Designing a minibinder against a Thalassospira TnsA endonuclease N-terminal domain-containing protein

Target sequence: MEHPVRRVVTRSKGRVVGYYYSSKARKLIPWESQLERDCYKLLDLLPNVDRFFAQPCIAITDDVSGQRKYYPDILVKMTEGLKVIEVKPLDELHKQENRLKFSRVKKWAYDRGYEFEVWTERHVRREPLKSNIEMLHSYRLVGAVQSKLDVLCRLFSQRRDISLGEVCDAIGCSGDLTSALPYVAEGMLIIDFDLPISLNSLAELNFEEFEL

Starting binder, 94 residues: RRRVRRLSAAERRELLRDGKAALAEHRRRRDDRNDDQLDDLLEFALAILAALRRDGASREDFEEAVQLFQEVLREAGGATAQRYYPTVDFLLRR

Structure prediction before any mutation:
Amino acid sequence: MEHPVRRVVTRSKGRVVGYYYSSKARKLIPWESQLERDCYKLLDLLPNVDRFFAQPCIAITDDVSGQRKYYPDILVKMTEGLKVIEVKPLDELHKQENRLKFSRVKKWAYDRGYEFEVWTERHVRREPLKSNIEMLHSYRLVGAVQSKLDVLCRLFSQRRDISLGEVCDAIGCSGDLTSALPYVAEGMLIIDFDLPISLNSLAELNFEEFEL
Amino acid sequence: RRRVRRLSAAERRELLRDGKAALAEHRRRRDDRNDDQLDDLLEFALAILAALRRDGASREDFEEAVQLFQEVLREAGGATAQRYYPTVDFLLRR
């Protein structure tokens, strides 16, 4: 993939329903379906996602017709490599026009060593992930403070795999799960989103440097 | 090494402009308004407020973001606005 071209999806023939702010995309992202919005919420919470770009413009060169523009739904910059995501309701996956688009974008991605996935309701609305996203989302920009992060860095330097209950104890908020949630939502603490989030959730400190 | 980003002053100004444009677009819609659109605008205004507070933006930029949030809150009314009062209270207490 060349550098993604900035794209603003406003006042197009597609119907914009709302605007989602993403710190990883660094912009307001217009969305046309709730499923797209749900995908953006998850991408903002995943600790292995550095950035993402909604509907980037990519160029695919054809030997016969020359260069043609495509707009995959999402390009994700992972900690390790790039991933292309097409977003489609489960009941639309089998339509021929979608299968053809997926085939072309998938080939383009694999030729470049990128991963390719199709995300449906099953990816973002399955439990307990959906409930975990809803719990965490409001904390992604609010609540983390440097003095408490410094405490956590010292705690994790002494031990691995510490529960969120122990995190809360260390930052002076025993038994208050919500005091730990900003650090999970910002990707500073890594937990298993396939389990319900609780004081018993085991966390690892993200080894990346953090700047608040 | 990677980090959670800080917004530059230019990025913060661009977001404020985009937020004003998004509110203006919402207001131009007659029968298409819905609670999800207002929730998004409220979350956006809160996210900008939180980022500006964290990043130490100018008082002018912060006050502009507060005005945007207050305008969105007035559009939302009743039950929608009430869901965000505790978060607003947390952000504005400092």

The site combined target strands bearing Y19, Y21, R26, L28 and W31, helical residues R37 and H137 through V142, and acidic residues such as D50 and E208. The binder approached mainly through its N-terminal loop and helices 1, 2 and 4. All structures and binding effects here were computed, so however plausible, they remain unmeasured predictions.

Every mutation was made in the binder, on the best design so far, called the template.

1. L15->F, in helix 1, left the modelled interaction about the same. Leucine had rested against target Y21, and the larger ring also reached target R26. Elsewhere, binder R2 lost its salt bridge to target D50, so gains and losses may have cancelled. The template stayed.

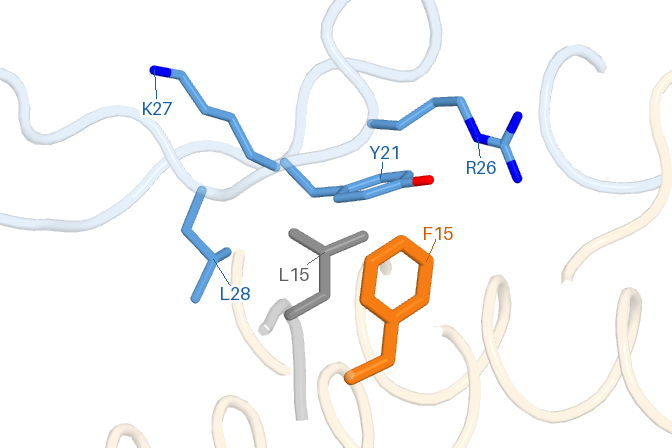
L15->F near target Y21, R26, K27 and L28, with the old side chain gray, the new one orange and target residues blue. In every panel, a dashed line is a polar contact in that particular model; some don't hold up in repeat predictions, and the text doesn't count them.

2. With R28->E, also in helix 1, the modelled interaction was essentially unchanged. Neither side chain held a lasting contact with the target, which probably explains why reversing the charge mattered little. It was not kept.

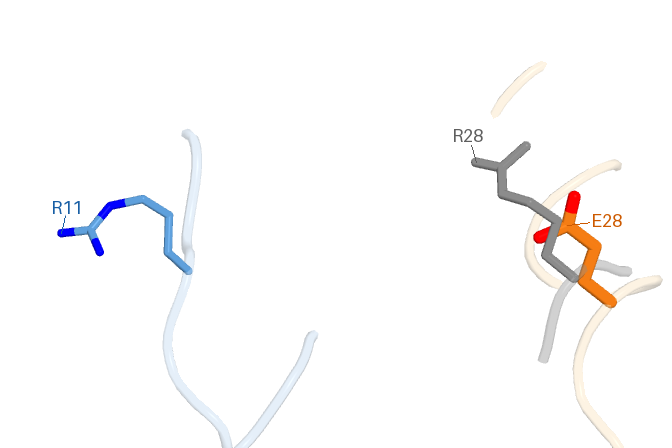
R28->E with target R11.

3. D40->Q plus E43->D, both in helix 2, made the modelled interaction weaker. Binder D40 had formed a salt bridge with target R37, hydrogen-bonded to W31 and leaned on Y19, whereas neutral glutamine merely lay against W31. At binder position 43, a hydrogen bond to target H137 became simple packing. Losing the charge pair plausibly hurt, but either mutation could have been responsible.

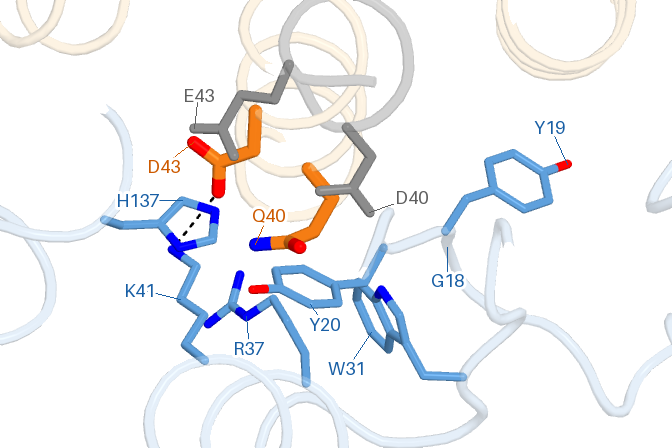
D40->Q and E43->D near target Y19, W31, R37 and H137.

4. The modelled interaction got stronger with F44->M in helix 2. Phenylalanine had sat against target Y21 and L28, while methionine met Y19 and L28. The binder repositioned, bringing its D18 against target L28 and its A51 against target Y21. A flexible side chain may have let the helix settle better. This became the template.

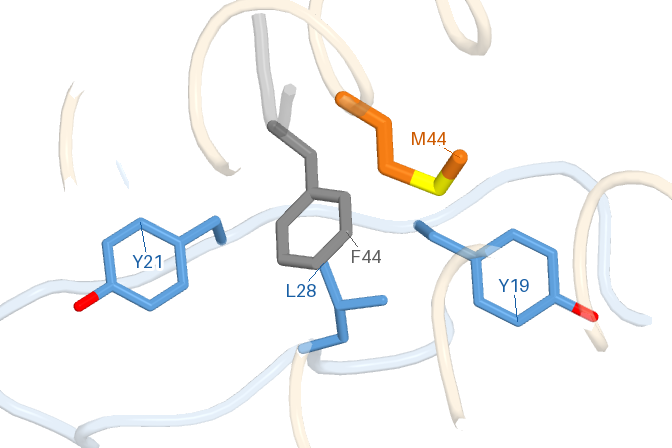
F44->M beside target Y19, Y21 and L28.

5. A47->G, a turn further along, gave a weaker modelled interaction. Alanine had nestled against target Y21, but glycine only grazed Y21 and R140. In this template the missing methyl group probably cost useful packing, so alanine stayed.

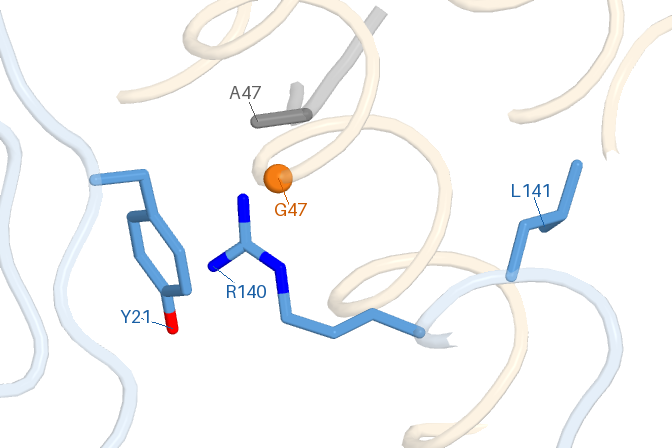
A47->G near target Y21, R140 and L141.

6. R3->Q, in the N-terminal loop, made no real difference to the modelled interaction. Arginine had lain along target E209, F210 and E211 and hydrogen-bonded to the backbone of E208 and E209. Glutamine kept none of this, suggesting those contacts contributed little. The template was unchanged.

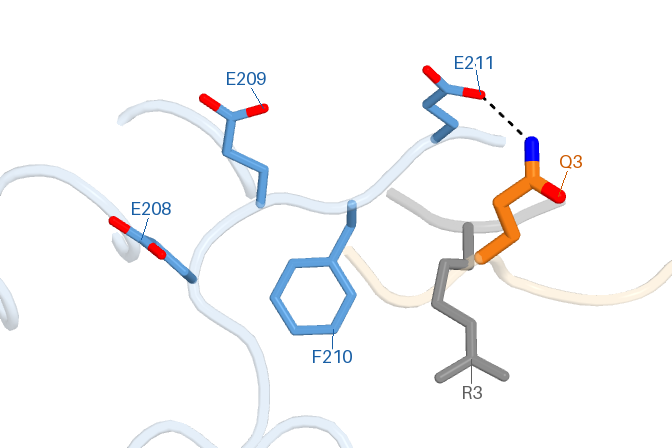
R3->Q beside target E208 through E211.

7. Pairing D36->E with Q37->H in helix 2 weakened the modelled interaction. Binder position 36 lost its faint touch with target Q34, while the new histidine lay more firmly against target V17 than glutamine had. These small changes did not explain the result, and both mutations were dropped.

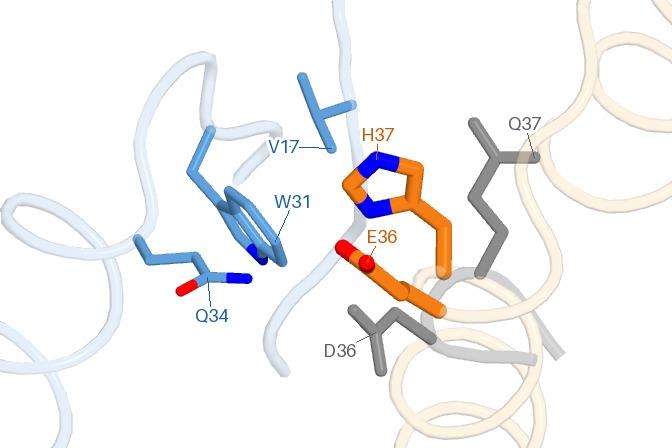
D36->E and Q37->H near target V17, W31 and Q34.

8. For E43->D alone, the modelled interaction came out weaker. The shorter acid kept the hydrogen bond to target H137 and added a salt bridge to R140. That looked favorable on paper, so the contacts offered no explanation. Glutamate stayed.

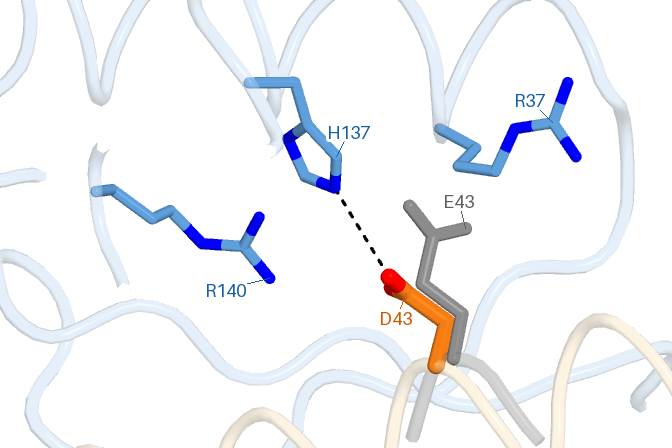
E43->D near target R37, H137 and R140.

9. D18->N, in helix 1, left the modelled interaction weaker. Both side chains rested against target L28. Removing a negative charge near target R26 and K27 might have mattered, but no lost contact demonstrated it. The mutation was set aside.

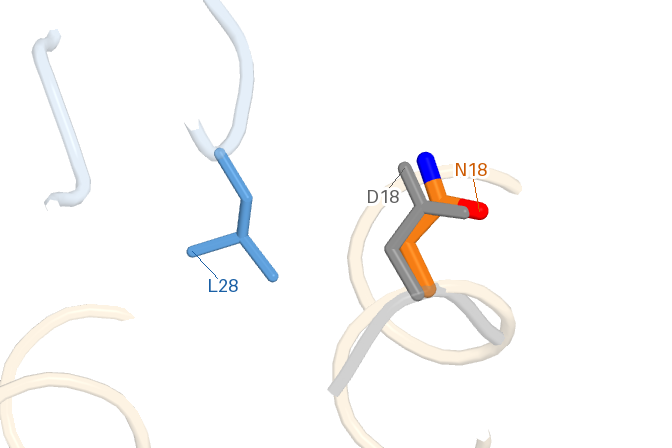
D18->N beside target L28.

10. A51->F, in helix 2, made the modelled interaction much weaker. Alanine had fitted against target Y21. Phenylalanine also reached S23 and L141, but the binder moved and its R6 lost a backbone hydrogen bond to target R26. The ring was probably too bulky for the space, and was discarded.

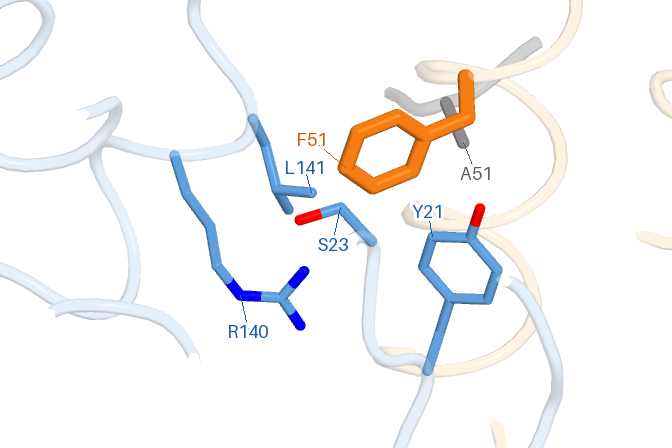
A51->F among target Y21, S23, R140 and L141.

11. The modelled interaction weakened with M44->L. Leucine traded target Y19 for Y21 while keeping L28, the same partners phenylalanine had, and the binder shifted. Methionine had now outperformed both a ring and a branched chain, perhaps because it could bend toward Y19. It was retained.

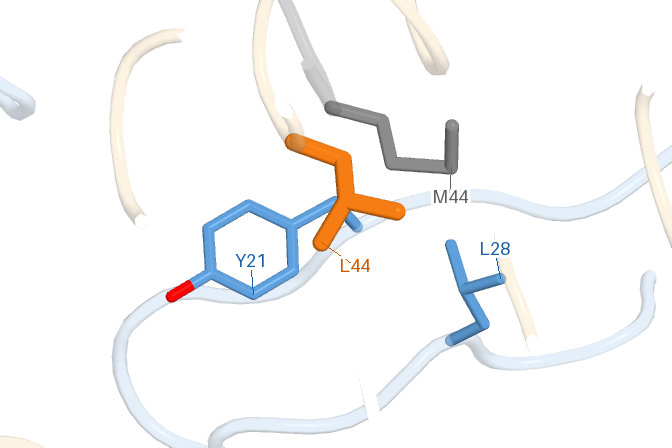
M44->L near target Y21 and L28, with the old binder laid onto the new pose.

12. V4->D, in the N-terminal loop, strengthened the modelled interaction. Valine had made no lasting contact, and aspartate only brushed target E211. However, binder R5 gained a salt bridge to target D50, binder L7 met target Y21, and binder R54 hydrogen-bonded to the backbone of target R140. The benefit was probably indirect, perhaps from rearranging this arginine-rich loop. This became the template.

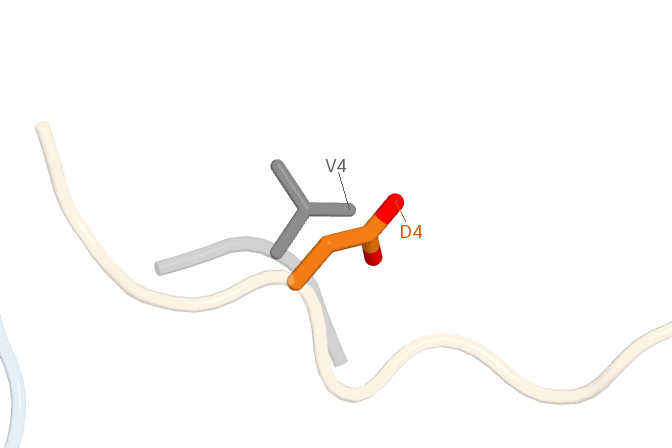
V4->D, with no target residue close enough to draw.

13. Combining R6->L in the loop with A47->G produced a weaker modelled interaction. Binder position 6 lost its backbone hydrogen bond to target R26, and binder R5 its salt bridge to target D50. Position 47 only skimmed target Y21 and L141 before and after. Disruption of the loop was a plausible cause, though the mutations were not separated here. Neither was kept.

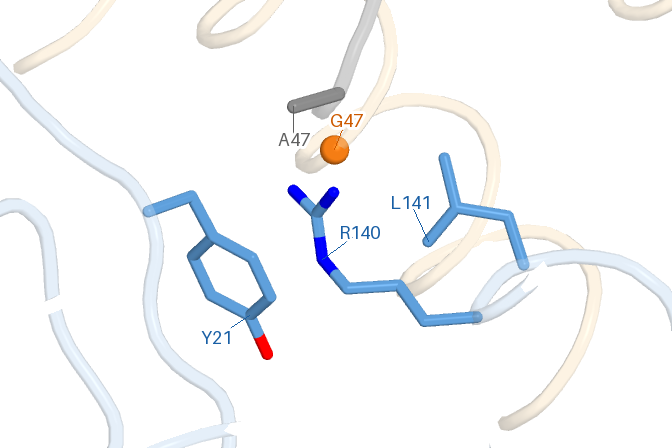
A47->G near target Y21, R140 and L141.

14. With E43->D and A47->G together, the modelled interaction became stronger. In this template binder E43 had no lasting partner, whereas aspartate lay against target Y20 and formed a salt bridge and a backbone hydrogen bond with target R140. Glycine stayed in light contact with target Y21 and R140. The binder shifted, and its D4 gained a backbone hydrogen bond to target R26.

Each mutation had hurt alone before V4->D was present. Perhaps the two smaller residues jointly allowed a new seating, or perhaps the altered loop did. Both were carried forward.

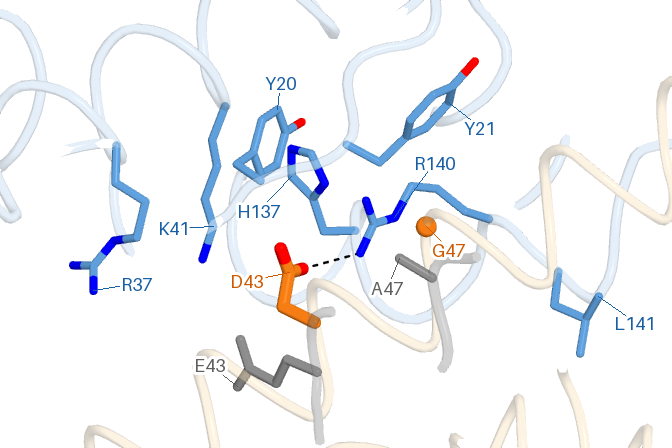
E43->D and A47->G near target Y20, Y21, H137, R140 and L141.

15. R30->V, in a loop, together with F90->A in helix 4, led to a weaker modelled interaction. Binder position 30 engaged the target in neither form. Binder F90 had covered target L141 and V142, while alanine scarcely reached V142, and the binder moved. Lost hydrophobic packing seemed the likelier cause, although it was not isolated. The template stayed.

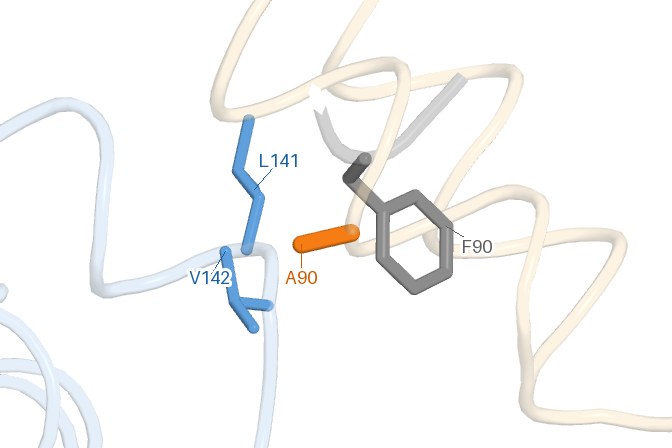
F90->A beside target L141 and V142.

16. The modelled interaction was weaker after R1->G at the N-terminus and I48->V in helix 2. Binder position 1 only brushed acidic target residues in either form, and valine sat against target L28 where isoleucine had grazed Y21 and L28. Binder R2 lost target E209 and binder D43 lost target Y20, but which mutation mattered was unclear. Both were dropped.

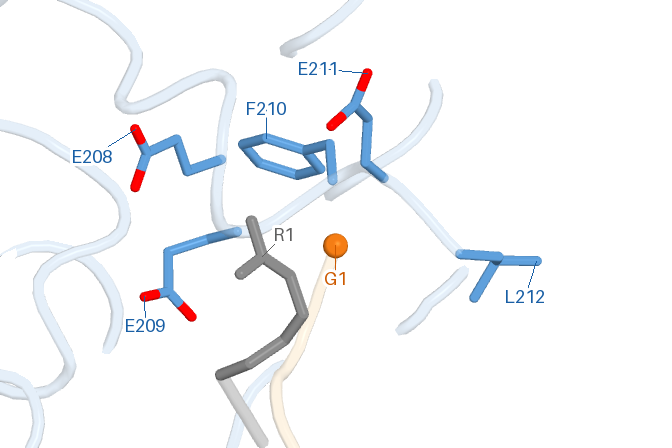
R1->G near target E208 through L212, with the old binder laid onto the new pose.

17. L41->D, in helix 2, resulted in a weaker modelled interaction. Neither residue held on to the target, yet binder D43 lost its contact with target Y20 and its backbone hydrogen bond to R140. Aspartate is a poor helix former and may have disturbed the binder's own packing. Leucine stayed.

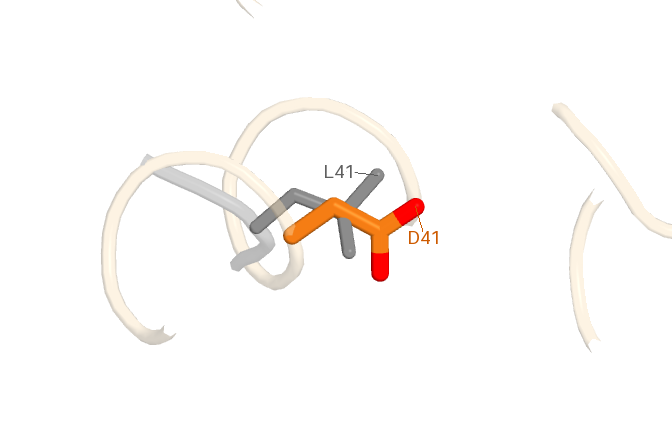
L41->D, with no target residue close enough to draw.

The best design overall was design 14, carrying V4->D, E43->D, F44->M and A47->G. Its modelled interaction was much stronger than the starting binder's, and its interface was predicted with confidence.

Final sequence: RRRDRRLSAAERRELLRDGKAALAEHRRRRDDRNDDQLDDLLDMALGILAALRRDGASREDFEEAVQLFQEVLREAGGATAQRYYPTVDFLLRR

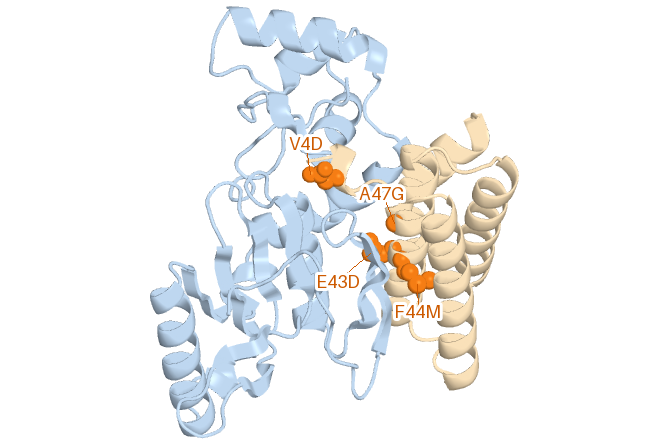
The final complex, with the target pale blue, the binder pale orange and side chains that differ from the start as orange spheres.

Against this target, the predictions favored a binder built around helix 2, with flexible methionine at 44 against target Y19 and L28 and a small residue at 51 against target Y21. Acids at binder positions 40 and 43 paired with target R37 and R140. Aspartate at 43 and glycine at 47 were favored only together, in a template containing D4.

On either side, binder L46, L49, F90 and L91 gave hydrophobic cover to target L141, while the backbone hydrogen bonds of binder D4 and R6 and the salt bridge of binder E11 held target R26. The predictions argued against a large ring at 51, leucine or phenylalanine at 44, asparagine at 18 and aspartate at 41. Less certainly, since these were changed only in pairs, they favored keeping binder R6, D40 and F90.